Mutating a minibinder against an SCP domain-containing protein

The target is an SCP domain-containing protein from Mucorineae.

Target sequence: MLKSIVSTFAVLFWVATQAQPLDKRAIPSNSDIQTILNVHNTFRARHSSPPLVWNATLANFANQWTLRCQFAHSGGPYGENLALRTANWNATVSAWYNEVSLYDYNNPGFSSSTGHFTQVVWKDTTQVGCAVTSCPNLNGNFYACEYSPRGNVIWGGTDPNRFFRTNVLPPRT

Starting binder sequence: MKKRIRIELSTKYKGDPKKASKKLLKRVQKLRKKLGKMFEIDSEVTWPDKDGYSTMTFIITSEVDEDDLE

Structure prediction before any mutation:
Amino acid sequence: MLKSIVSTFAVLFWVATQAQPLDKRAIPSNSDIQTILNVHNTFRARHSSPPLVWNATLANFANQWTLRCQFAHSGGPYGENLALRTANWNATVSAWYNEVSLYDYNNPGFSSSTGHFTQVVWKDTTQVGCAVTSCPNLNGNFYACEYSPRGNVIWGGTDPNRFFRTNVLPPRT
Amino acid sequence: MKKRIRIELSTKYKGDPKKASKKLLKRVQKLRKKLGKMFEIDSEVTWPDKDGYSTMTFIITSEVDEDDLE
């Protein structure tokens, strides 16, 4: 008495072949997520900022953006750091943070030279999600991190840099 | 009706990016009255061209009332 092994194999084979690897080629592995969080949160602790937690919605947004392989800001609703051709996540987040050496706490505000650093340590930001895509047209890996609530916010009224002053604290000694 | 806007401000420069950044920030300050209560700012810089010029672009996003745009 032969059970329909062909049906069972077809189901398992179909699930295996239709189980397209999650569209996670650009979404970090659990190990990468841990690296991204650990490096961010090490730097944030230096500046008295609470640790970030991972947000998969932010990561999916970053994934969809990097898949376009256009090295430009998305204009989306999140804070955003971009990098191209860095070696790995540790190197990427460290390169963003290392703009700290250019930041003047006596003149808080936005600069193109420090904008990645200020987002990394932005005190009111609580969540991050990141992705990376290999982009042949860019000759390298395109990294993006999305942050919520977004940093690098300027006040439209008096004291326009008030949020930089309160969100980008000097390092703890 | 509320609308998310994206404004790009650019300057072409040679040499010191800090001067270019300050120049663009002054233009942002002039726009502050037309921007929403809070606005977000990002920047992009191109590699120098063959004459040594780069383009710095500030990308400003904000939510504004469409009827207030002129």

Every structure and binding outcome here is a prediction drawn from a modeled interface, not a measurement.

Where I41P is made in the starting binder, predicted affinity falls steeply. The original isoleucine, on the binder's second strand, rests against target F110, N152 and I154, and its backbone hydrogen bonds to that of N152. With proline, the binder cannot be placed reliably. Proline lacks an amide hydrogen and fits strands poorly, so it probably breaks this backbone pairing. The starting design remains the baseline, the best design so far.

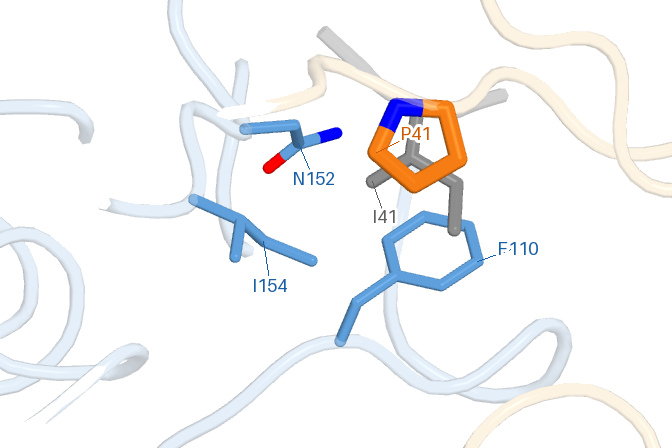
I41P, laid onto the earlier pose beside target F110, N152 and I154, with the old side chain gray, the new one orange and target residues blue. Here and below, any dashes link polar atoms that lie close in one sampled model; some don't hold up in repeat predictions, and the text doesn't count them.

For R32A+S43P, the prediction is worse binding. In the baseline, binder R32 reaches from the first helix to target G156 and P160, while binder S43, on the second strand, touches target F110 and S112 and hydrogen bonds through its backbone to target H73. The candidate has no dependable bound structure. Another proline in this strand is a plausible culprit, but its effect cannot be separated from the loss of the arginine. Neither mutation is kept.

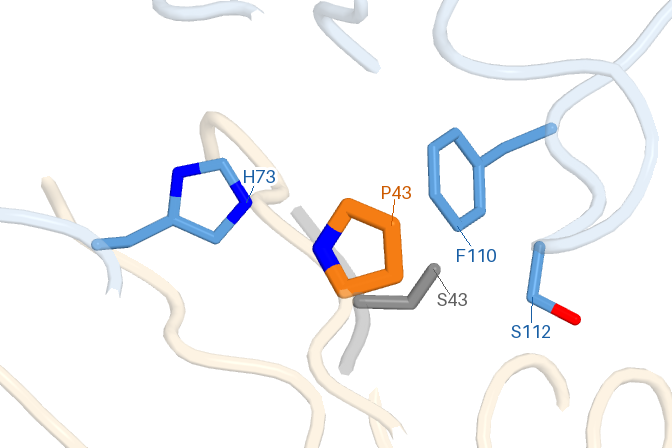
S43P beside target H73, F110 and S112.

In the K37T+I41V variant, the binder's predicted hold on the target is stronger. Binder K37, in a loop, lies against target W155 and shares a backbone hydrogen bond with target G156, whereas threonine only grazes that stretch. Binder V41 keeps the contacts with target F110 and I154 and the pairing with N152, and adds a backbone hydrogen bond to target R150. Elsewhere, binder Q29 meets target P160, and binder F39 stops leaning on target I154. The smaller valine may let the strand seat better, though this candidate alone cannot divide the credit. Both mutations enter the baseline.

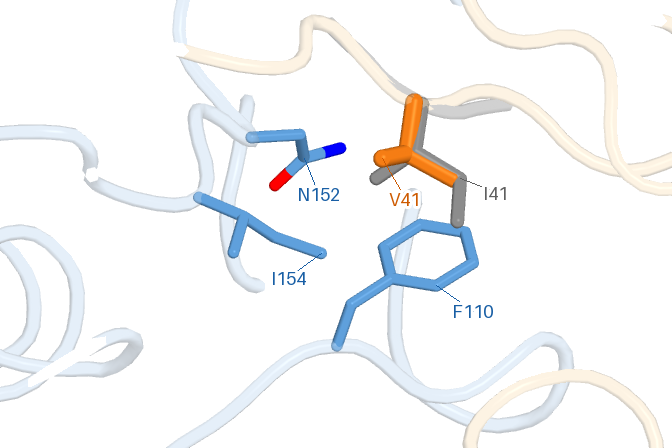
I41V beside target F110, N152 and I154.

Where V41I restores the isoleucine, modeled affinity drops sharply. No reliable complex emerges in place of the one with valine against target F110 and I154. Because binder T37 stays, this comparison isolates position 41: at least alongside T37, valine is much preferred. The side chains differ by a single methylene group, which suggests that room here is limited. The baseline keeps V41.

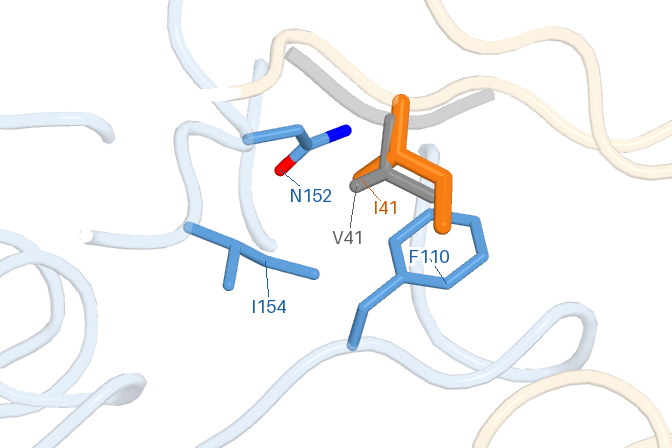
V41I beside target F110, N152 and I154.

For S21Q+Q29V, the computed verdict is far worse. Both positions lie on the binder's first helix, where S21 hydrogen bonds to the backbone of target S112 and Q29 touches target P160. The mutated binder finds no convincing placement. Glutamine may be too long to replace serine's close bond, and valine is both shorter than glutamine and less suited to a helix. Either mutation could be responsible, and both are dropped.

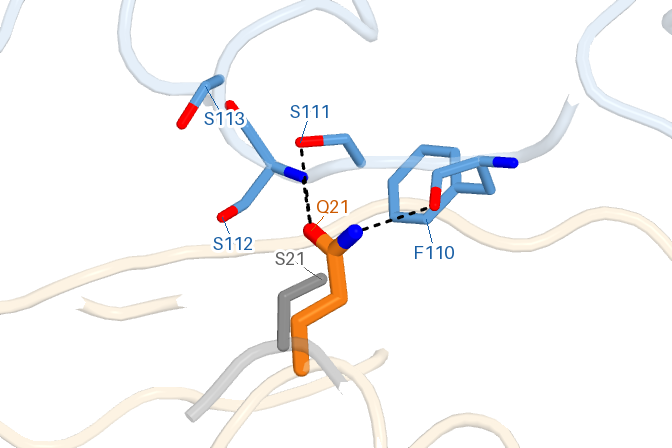
S21Q beside target F110, S111, S112 and S113.

In the R6T variant, the binder's hold is predicted to be much weaker. R6, on the binder's first strand, only brushes target G75, yet with threonine the bound arrangement becomes uncertain. The contacts do not explain so large a loss. The arginine might matter to the binder's own fold or charge balance, and it stays.

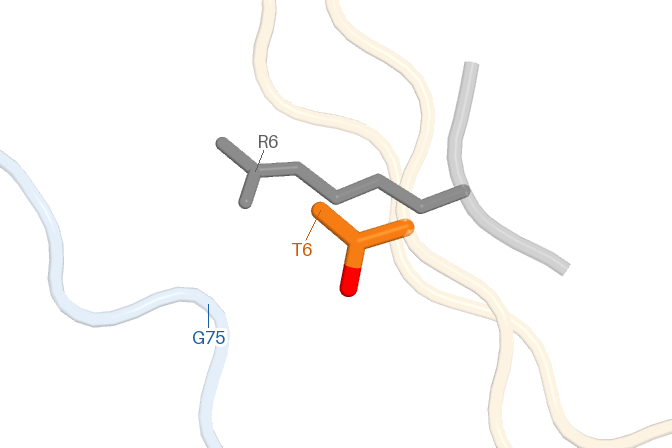
R6T beside target G75.

Where F58D is made, expected affinity plunges. F58, on the binder's third strand, lies against target F110, as do binder L25, V41 and S43. The aspartate version yields no trustworthy complex. Putting a charge into this largely hydrophobic cluster probably both removes an aromatic contact and incurs the cost of stripping water from a carboxylate. F58 is retained.

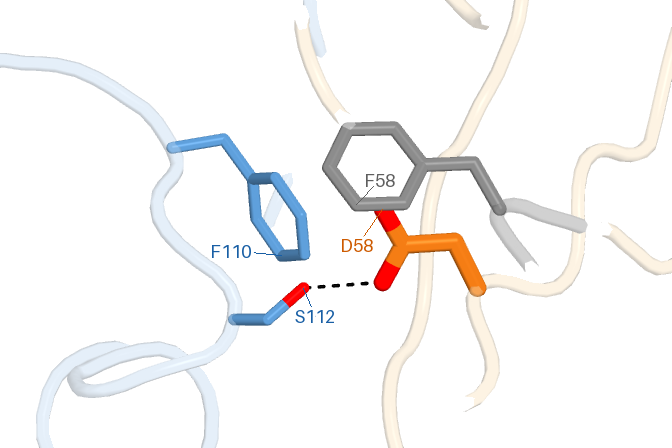
F58D beside target F110 and S112.

For P17K, the prediction is better binding. P17, on the binder's first helix, has no lasting contact with the target, whereas lysine reaches target S112. The long, flexible side chain may help by extending the interface, and replacing proline may also change how the helix sits. K17 joins T37 and V41 in the baseline.

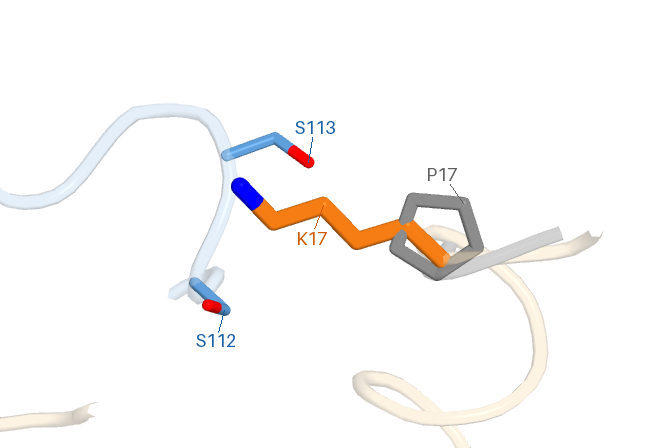
P17K beside target S112 and S113.

In the E40Q variant, the modeled hold on the target is weaker. Both side chains at this position on the binder's second strand lie against target R150, but glutamine has no negative charge. The surroundings shift too. Binder T37 gains a backbone bond with target G156 and binder F39 settles against target I154, while binder R32 and V41 lose hydrogen bonds to target G156 and R150, respectively, and binder I59 leaves target H73. These losses may outweigh the gains, and E40 stays.

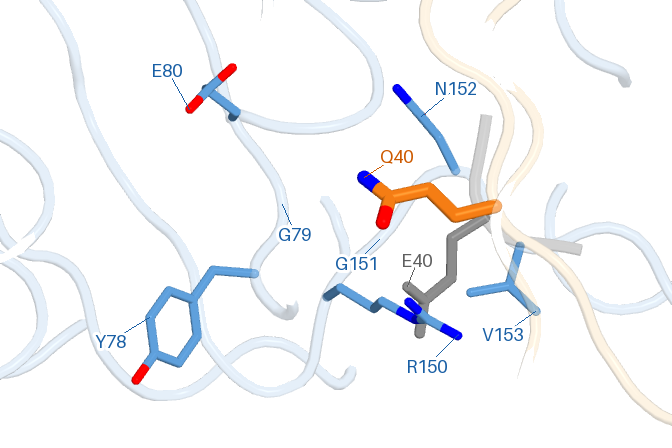
E40Q, with the old binder laid onto the new pose, near target E80, R150, N152 and V153.

Where E40R is made, predicted affinity also declines. Arginine still touches target R150, and it reaches on to target G79 and hydrogen bonds to the backbones of target G76 and Y78. Binder T37 and F39 gain contacts as well. However, binder D42 loses its salt bridge to R150, and binder V41 its hydrogen bond to the same residue. A positive side chain may displace the target's arginine, at a cost the new contacts do not repay. The baseline is unchanged.

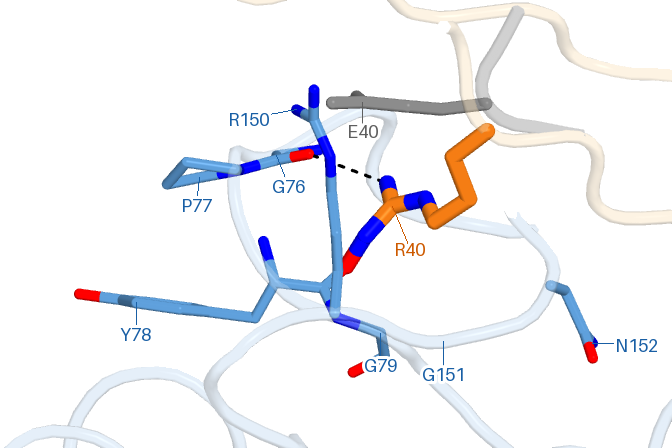
E40R near target G76, Y78, G79 and R150.

For S21D, the computed verdict is better. Serine at this position on the binder's helix hydrogen bonds to the backbone of target S112. Aspartate keeps that bond, adds hydrogen bonds to the side chains of target S111 and S112, and nestles against S111. Binder K17 and S43 give up a contact and a hydrogen bond, respectively, with S112. A carboxylate can accept hydrogen bonds from several directions, which likely suits this serine-rich loop. D21 is carried forward.

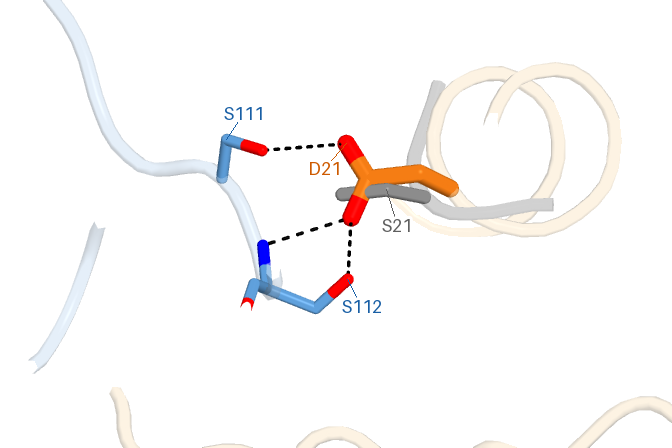
S21D beside target S111 and S112.

In the E40Q variant of this new baseline, the predicted hold is again weaker. Glutamine keeps glutamate's contact with target R150 and adds target V153. Binder T37 gains a backbone bond with target G156, and binder T61 a hydrogen bond to R150. These gains do not explain the decline, although its recurrence in a different background strengthens the case against glutamine. The mutation is set aside.

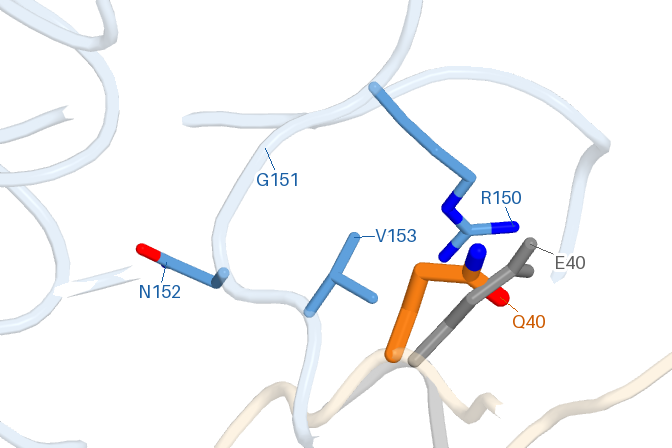
E40Q beside target R150, G151, N152 and V153.

Where F39Y is made, modeled affinity falls a long way. This binder loop residue keeps its backbone pairing with target I154, and as tyrosine it also presses against I154 and target G156. Binder T37 gains contacts with target W155 and G156. Meanwhile, binder R32 loses its contacts with target G156 and P160 and its hydrogen bond to the backbone of target G157. The added hydroxyl may crowd the arginine away from that loop, so a small addition could cost a neighbor its grip. F39 remains.

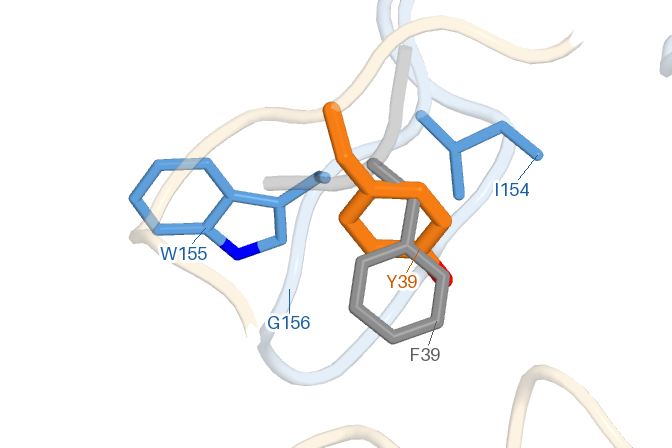
F39Y beside target I154, W155 and G156.

For I59V, the prediction is far worse binding. I59, on the binder's third strand, sits against target H73, while the shorter valine only skims H73 and target G75. Isoleucine's extra carbon seems necessary to reach the histidine ring. The substitution favored at binder position 41 thus has the opposite effect here, and the baseline keeps I59.

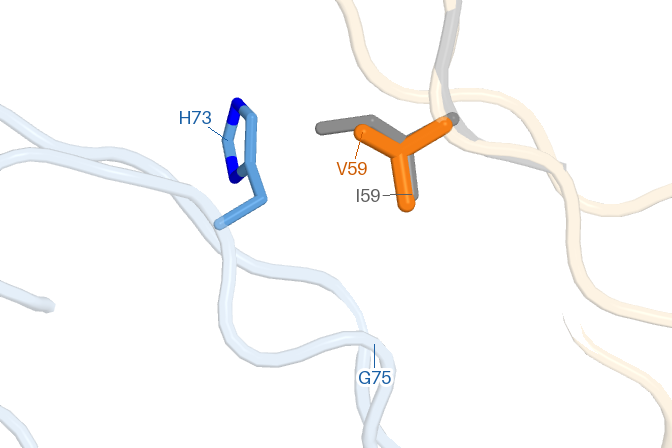
I59V, with the old binder laid onto the new pose, beside target H73 and G75.

In the D21N variant, the binder's expected hold is weaker. Asparagine still touches target S111 and bonds to the backbone of target S112, but the hydrogen bonds to the serine side chains disappear, and binder L25 loses contact with target F110. Since asparagine is nearly the same size as aspartate, the carboxylate's charge and accepting oxygens probably matter more than its shape. D21 is retained.

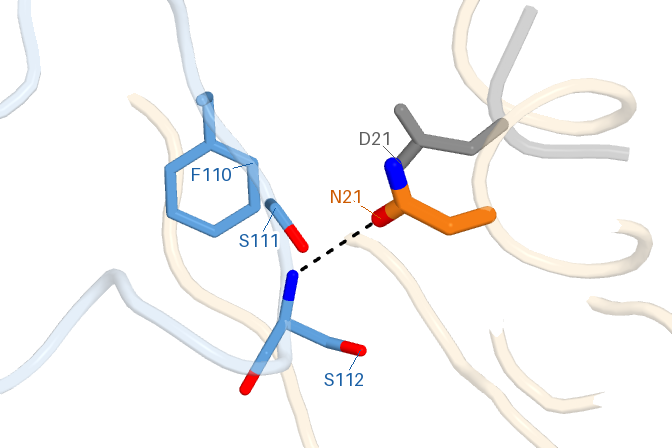
D21N beside target F110, S111 and S112.

Where E40G is made, predicted affinity is roughly preserved. Glutamate's contact with target R150 gives way to a faint approach to R150 and target N152, and binder T37 gains a backbone bond with target G156. This tempers any simple charge explanation for binder position 40: if the negative charge were essential, glycine should suffer too. Glutamine and arginine more likely introduce disturbances of their own. With no clear gain, the baseline keeps E40.

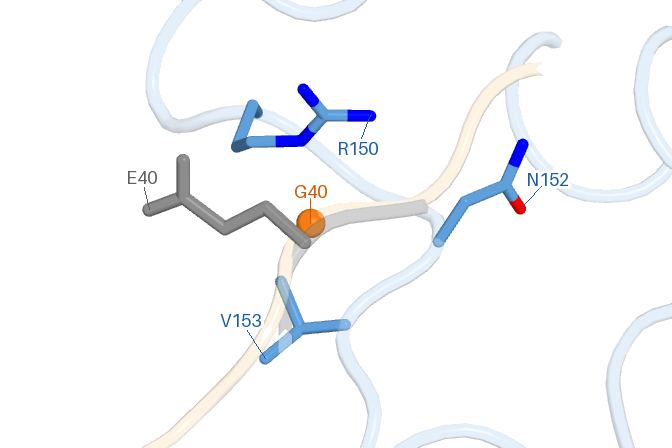
E40G beside target R150, N152 and V153.

For V41A, the computed verdict is worse. Alanine preserves the binder strand's backbone pairing with target N152 and its contact with target F110, but no longer reaches target I154. Taken with the isoleucine result, this suggests a narrow size preference, with valine large enough to span F110 and I154 and small enough to seat well. V41 stays.

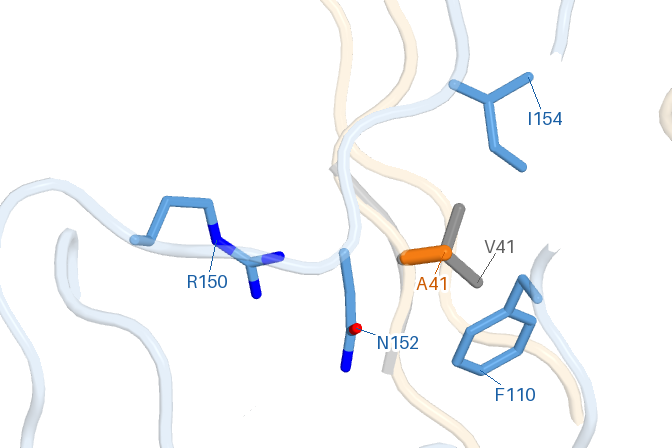
V41A beside target F110, R150, N152 and I154.

The best design overall carries P17K+S21D+K37T+I41V. It is predicted to bind far better than the starting design, and its interface is modeled with confidence.

Final binder sequence: MKKRIRIELSTKYKGDKKKADKKLLKRVQKLRKKLGTMFEVDSEVTWPDKDGYSTMTFIITSEVDEDDLE

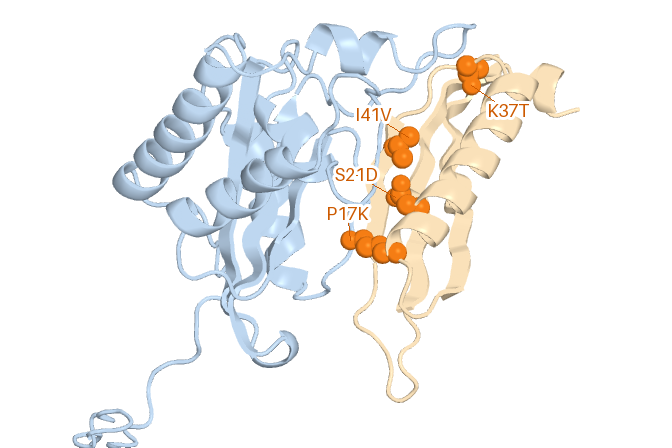
The whole final complex, with the target pale blue, the binder pale orange and the side chains that differ from the start as orange spheres.

The predictions favor a binder whose backbone pairs with target N152 and I154, here through binder V41 and F39, and whose hydrophobic side chains surround target F110, here L25, V41 and F58. Valine is the preferred size at binder position 41. Target H73 is met by binder D42, S43 and E44 and by I59, where isoleucine's reach appears important. D42 also supplies a salt bridge to target R150.

On the binder's helix, the predictions favor aspartate at 21 for target S111 and S112, and lysine over proline at 17, although the lysine's contact does not persist beside D21. Binder R32 lies along target G156, G157 and P160, and binder M38 against target V153, W155 and F163, though no candidate isolates either contribution.

The predictions argue against proline in the binder's second strand, aspartate at 58, tyrosine at 39, valine at 59 and, for unclear reasons, threonine at 6. Binder position 40 accepts glutamate or glycine but fares worse with glutamine or arginine. Added contacts alone do not ensure better predicted binding, so each mutation is best judged together with what happens to its neighbors.